# Minibinder design against a bacterial reactive intermediate/imine deaminase

Target, reactive intermediate/imine deaminase: MTKIKSPSKRRMVMPKKVLQPKAWIPRGPYSLGTQVGNLAFVAGQISQDNDGKLIGPGDVKAQTRVVIEKIQQILAEAGMTLEDVVSTTVYLQNLSDYKEMNEVYAALFKKDFPARATVRADLAGEGLLVEIAAIAARG

Starting binder: SEEERNLREDLEALEEMIEAFERVIAEMERRGASEGALAAPKAYLRQAKEALASGDPERIFEVAYEIDQSKTKREVERILEELQ

All structures and outcomes described here are computational predictions, with no experimental testing behind them.

## The target's K17 and the helix around A76

The first candidate carried N6H, E66Y and E77H. Binder N6 had touched target S8, E66 had formed a salt bridge with target K17, and E77 had lain against target K3 and I4, hydrogen-bonding to the I4 backbone. Predicted binding was reduced. H6 added target R10 and Y66 found backbone hydrogen bonds at target P15 and G37, but the salt bridge and the bond to I4 disappeared. The new contacts probably did not repay those losses.

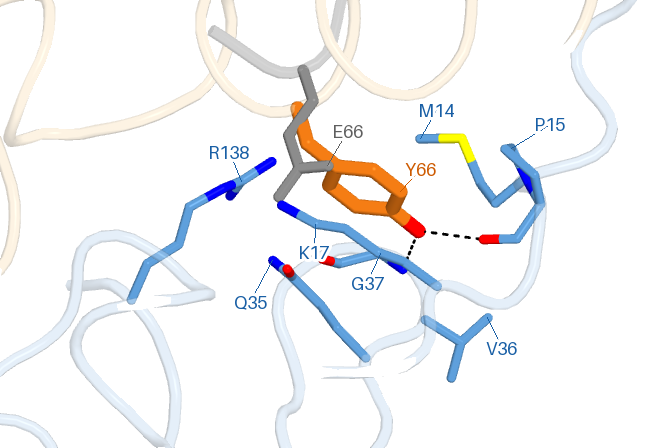
E66Y is shown near target P15, K17, Q35 and G37, with the old side chain gray, the new one orange and target residues blue. Here and below, any dashes link polar atoms that lie close in one sampled model; a bond that most other predictions lack is treated as absent in the text.

M17S and A39L came next. Binder M17 had rested on target I4, while A39 had hardly reached target A76. This candidate came out ahead in the prediction and became the parent. L39 lay against target Q72 and Q73, plausibly covering helix surface that alanine was too short to reach. S17 largely withdrew from target I4, whose backbone gained a hydrogen bond from binder K73. Either edit could have contributed.

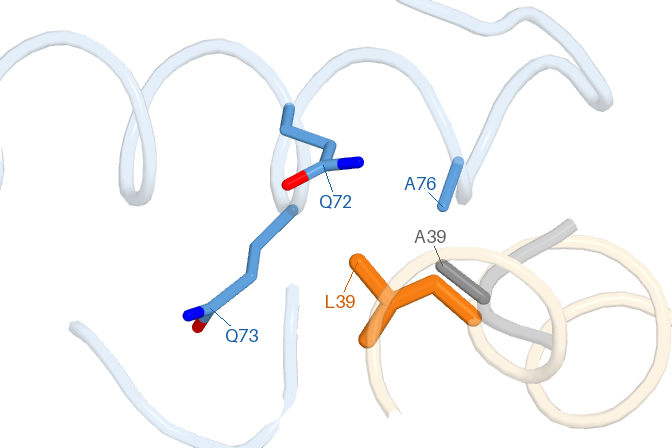
A39L is shown with target Q72, Q73 and A76.

## The target's N-terminal segment

A13L, A64F and L80V were tested together. Binder A13 had touched target S6 and P7, A64 target P7, and L80 target T2. Predicted binding was much weaker, and the binder could not be placed reliably. Enlarging two alanines beside the same proline may have crowded it.

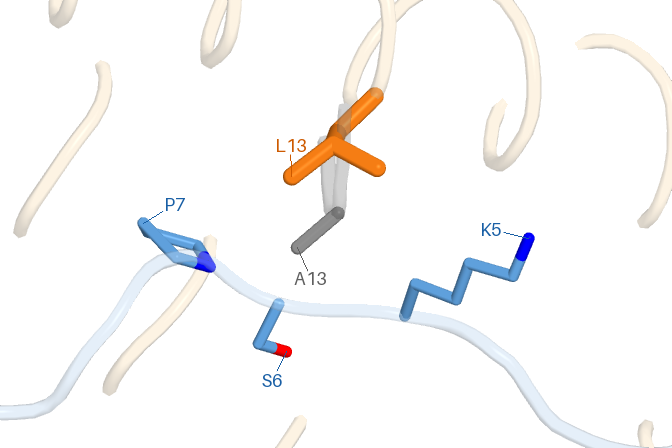
A13L is shown beside target K5, S6 and P7.

Another candidate combined A13F, A43F and E62R. Binder A13 had met target S6 and P7, A43 target A76 and E77, and E62 target M12, M14 and P15. It fell far behind in the prediction, with no dependable bound arrangement. Aromatic rings may not have fitted where methyl groups had sufficed.

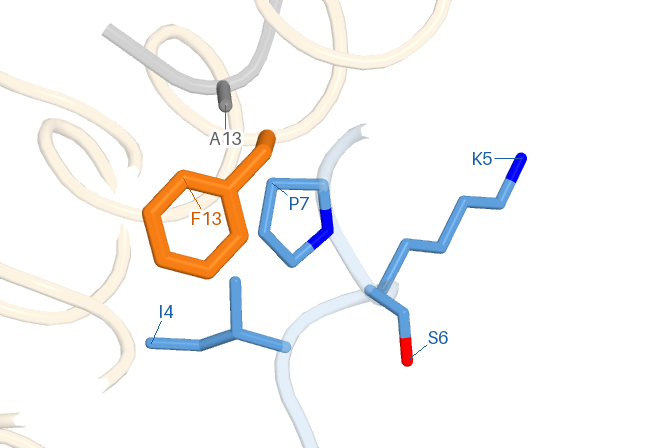
A13F is shown with target I4 through P7.

E16L, L39H and E81S followed. Binder E16 had contacted target M1 and K5, hydrogen-bonding to the K5 backbone; L39 had covered target Q72 and Q73; and E81 had grazed target T2. Predicted binding was sharply reduced. H39 kept its neighbors and added a hydrogen bond to target E69, but S81 made no lasting contact and L16 retained only its packing with target K5. Leucine's side chain cannot hydrogen-bond, which may explain part of the drop.

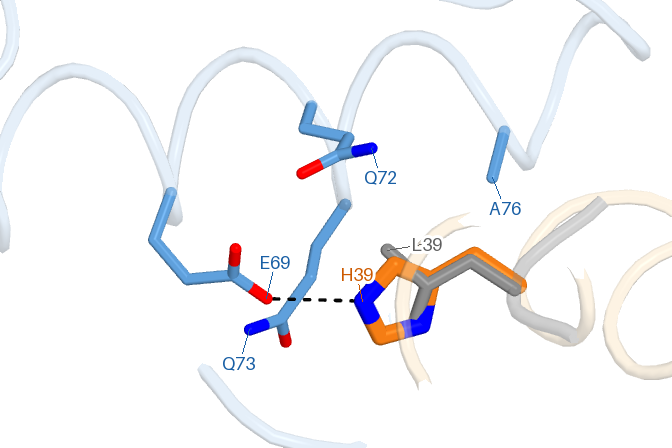
L39H is shown among target E69, Q72, Q73 and A76.

## The target's P7–P15 stretch

F61W was paired with E62R. Binder F61 had sat against target P7, R10 and M12, and E62 against target M12, M14 and P15. Predicted binding was essentially unchanged, so the parent stayed. W61 and R62 hydrogen-bonded to the backbones of target S8 and P15, respectively. However, W61 left target P7, R62 left target M12, and binder E9 lost target S8, so gains and losses may have cancelled.

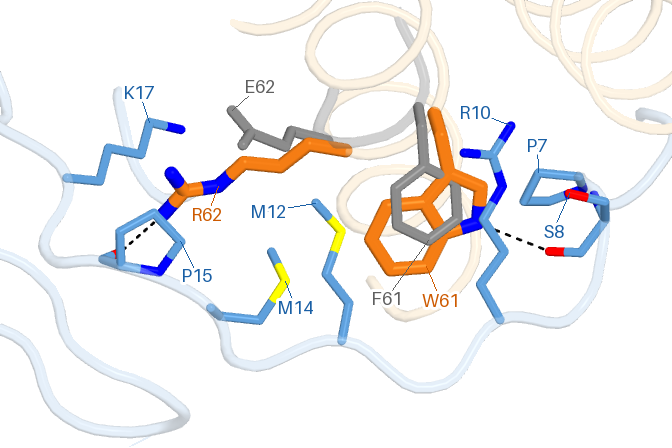
F61W and E62R are shown along target P7, S8, R10, M12, M14 and P15.

## The target's G79 loop and the S8 contacts

The next edits were A40I and E66M. Binder A40 had nestled against target A76 and G79, and E66 had paired with target K17. The candidate came out behind in the prediction. I40 reached target M80, but binder Y44 lost its hold on target A78, and neutral M66 only brushed target Q35. Both the added bulk and the missing salt bridge were plausible causes.

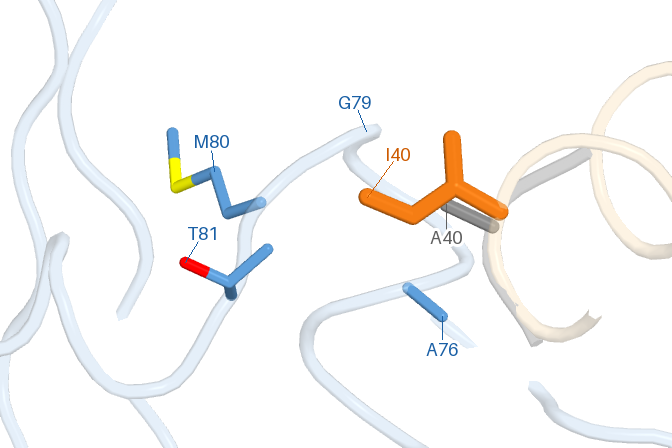
A40I is shown with target A76, G79, M80 and T81.

A40L was then combined with L80Q and E81D. Binder A40 had touched target A76 and G79, while L80 and, faintly, E81 had met target T2. Predicted binding was far weaker. L40 extended to target T81, Q80 hydrogen-bonded to the target T2 backbone, and D81 also contacted T2. Yet binder Y44 again lost its bond to target A78, and A43 lost target E77, suggesting that a larger residue at 40 disturbed its neighbors' fit.

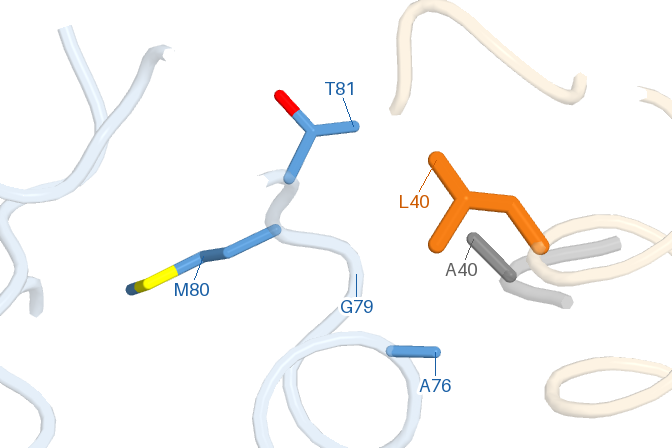
A40L is shown against target A76, G79, M80 and T81.

One candidate brought together D10H, G36T and T72N. Binder D10 had hydrogen-bonded to the side chain and backbone of target S8 and formed a salt bridge with target R10. G36 had skimmed target Q72, and T72 had bonded to the target G79 backbone. Predicted binding was reduced. T36 and N72 largely preserved their roles, but H10 touched only target P7. Binder E9 took over hydrogen bonding to target S8, apparently without fully replacing the aspartate.

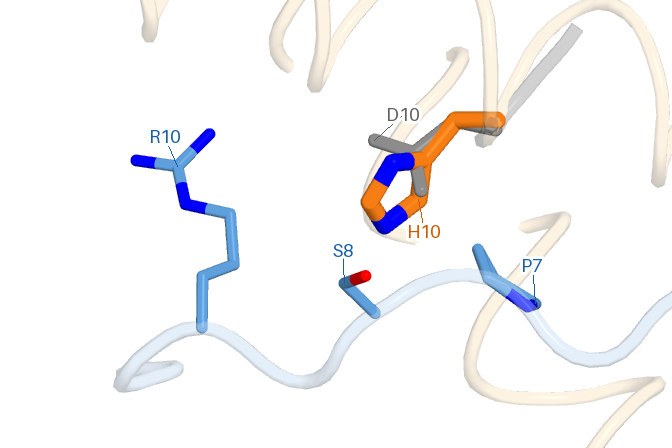
D10H is shown near target P7, S8 and R10.

## The target's K5–K17 stretch and neighboring loop

Y44F, F61W and E66D were introduced together. Binder Y44 had covered target A78 and G79 and hydrogen-bonded to their backbones, F61 had touched target P7, R10 and M12, and E66 had paired with target K17. Predicted binding was improved, and all three edits were carried forward. F44 kept the packing without the hydroxyl, W61 bonded to the target S8 backbone, and D66 preserved the salt bridge. A shorter acid may have held that pairing with less flexibility to lose, though no edit was isolated.

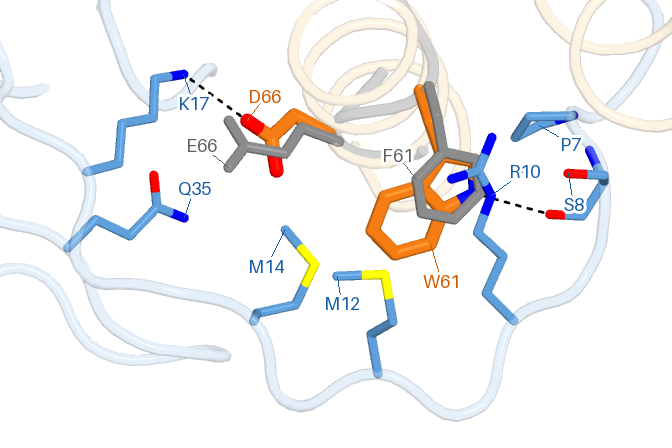
F61W and E66D are shown with target S8, R10, M14 and K17.

E12H, A13V and E62R followed. In the parent, binder E12 had touched target K5, A13 target P7, and E62 target P15. Predicted binding was stronger, making this the new parent. H12 scarcely reached target K5, but V13 now lay against it. R62 contacted target M14 and hydrogen-bonded to the P15 backbone. Valine may have added surface without the bulk of leucine or phenylalanine. R62 had also appeared in a neutral candidate, so its share remained unclear.

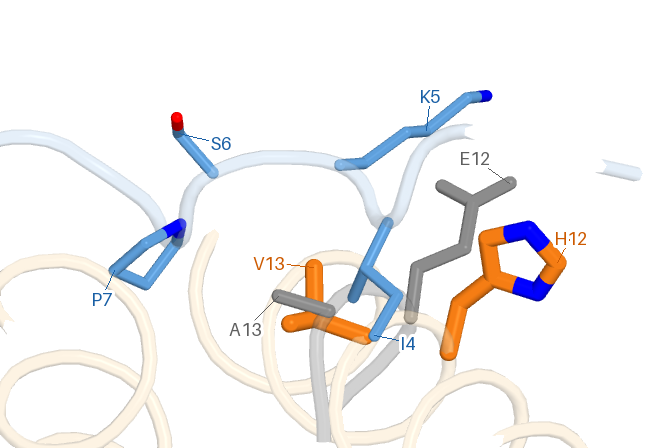
A13V and E12H are shown beside target I4 through P7.

## The target's first residues and the A76–G79 surface

G36P, A40G and L80E made up the next candidate. Binder G36 had been just within reach of target Q72, A40 had met target A76 and G79, and L80 target T2. It came out behind in the prediction. P36 and E80 kept similar contacts, but G40 hardly touched the target, and binder T72 lost its bond to target G79. Together with the larger replacements, this suggested that alanine was about the right size at 40.

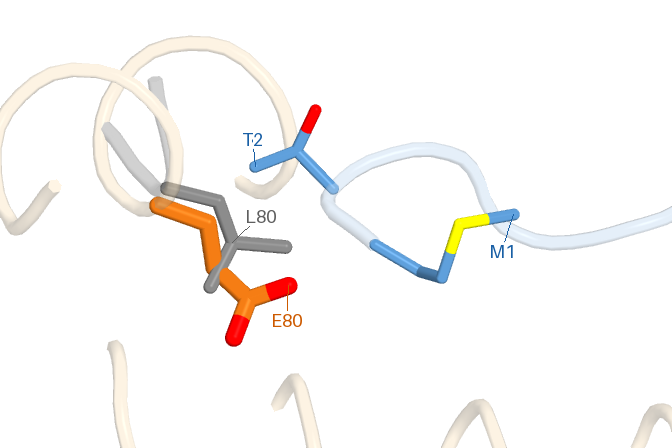
L80E is shown with target M1 and T2.

E16Y, A40M and F44I were tried together. Binder E16 had touched target M1 and bonded to the K5 backbone, A40 had met target A76 and G79, and F44 target A78 and G79. Predicted binding was greatly reduced, and no trustworthy complex emerged. Changing two residues over G79 while removing the acid at 16 may have unsettled both patches.

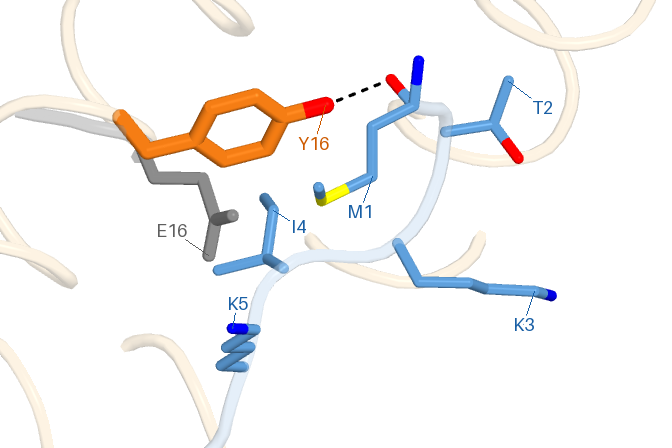
E16Y is shown alongside target M1 through K5.

## The binder's charged side chains

D66N, E77G and E81D came next. Binder D66 had paired with target K17, E77 had paired with target K3 and bonded to the I4 backbone, and E81 had grazed target T2. Predicted binding was much weaker. D81 changed little, while N66 and G77 made only fleeting contact. Losing two salt bridges and a backbone bond was the likely cost, and glycine may also have loosened the binder's helix.

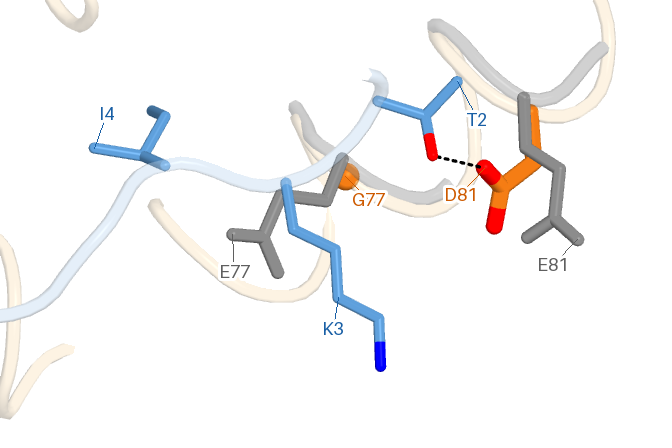
E77G and E81D are shown near target T2, K3 and I4.

A further candidate carried F44Y, K71R and E77S. Binder F44 had covered target A78 and G79, K71 had hydrogen-bonded to target T81 and paired with D84, and E77 had held target K3 and I4. It finished far behind in the prediction. Y44 regained its backbone bonds, and R71 kept target D84 but lost T81. S77 made no consistent contact, and binder E16 lost its bond to target K5, pointing to a loosened grip on the target's N-terminus.

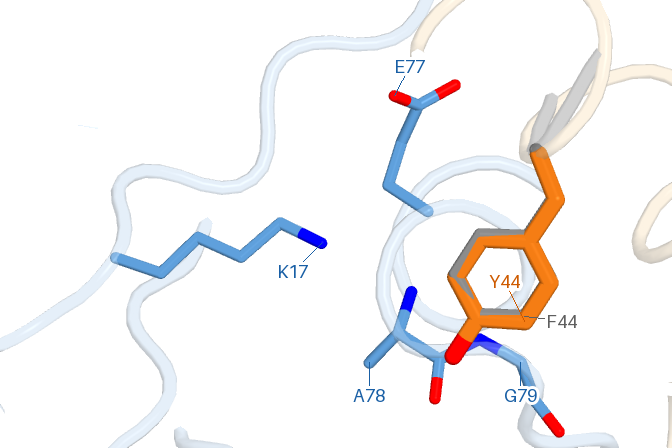
F44Y is shown with target K17, E77, A78 and G79.

D10N was paired with Y65R. Binder D10 had engaged target S8 and R10, and Y65 had lain against target M14. Predicted binding was drastically reduced, leaving the binder's placement uncertain. Asparagine could not form the salt bridge, and arginine replaced a ring beside methionine with a positive charge near a lysine- and arginine-rich segment. Either could have been responsible.

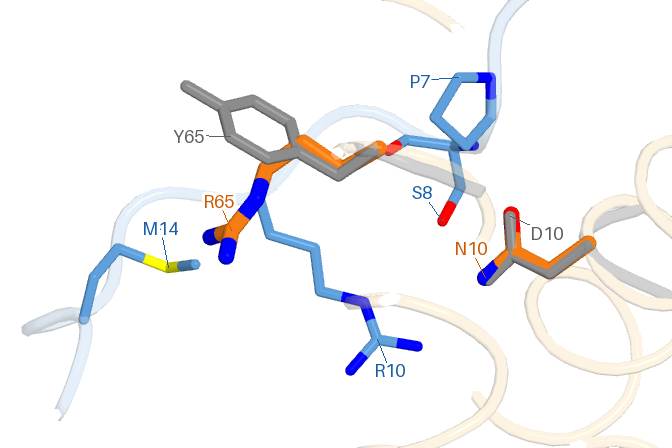
D10N and Y65R, laid onto the parent's pose, are shown with target P7, S8, R10 and M14.

E9L, A43E and L80N were also combined. Binder E9 had touched target S8, A43 target A76 and E77, and L80 target T2. This candidate came out far behind in the prediction and yielded no reliable pose. With no contacts to inspect, repulsion between binder E43 and target E77 remained only a plausible explanation.

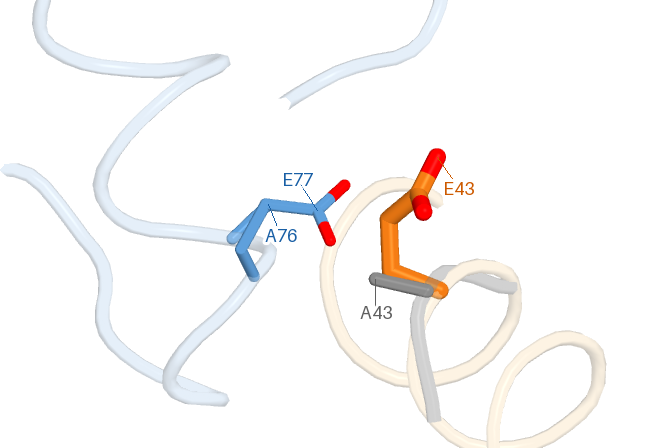
A43E is shown beside target A76 and E77.

## What the predictions favor on this target

The best design carried E12H, A13V, M17S, A39L, Y44F, F61W, E62R and E66D. Its interface was modelled with confidence, and its predicted binding was much stronger than the starting binder's.

Final binder: SEEERNLREDLHVLEESIEAFERVIAEMERRGASEGALLAPKAFLRQAKEALASGDPERIWRVAYDIDQSKTKREVERILEELQ

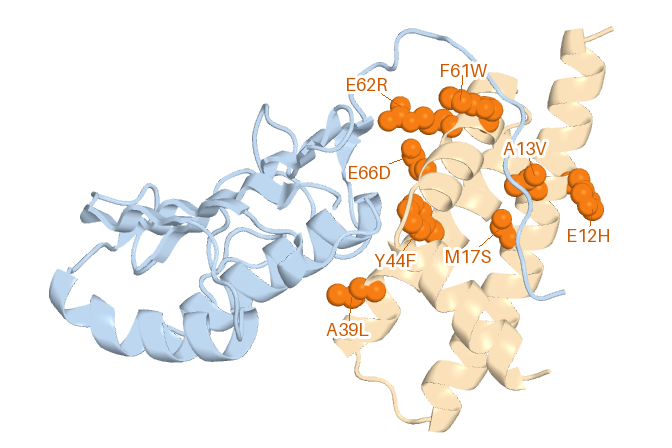
The final complex is shown with the target pale blue, the binder pale orange and side chains differing from the start as orange spheres.

Because edits came in groups, the evidence lay in recurring patterns. The predictions favored acids at binder 10, 66 and 77, facing target R10, K17 and K3, and glutamate at 16 for the target K5 backbone. Every candidate that removed one of these acids fell behind. Binder R46, Q47 and D68 also made polar contacts, but were never varied.

For packing, the predictions favored alanine at binder 40 and 43 against target A76–G79, with leucine at 39 and an aromatic ring at 44. Along the target's N-terminal segment, they favored alanine or valine at binder 13, alanine at 64, aromatics at 61 and 65, and leucine at 80. They argued against bulk at 13, 40, 43 and 64, glycine at 40, an acid facing target E77, and giving up an existing salt bridge for extra contacts.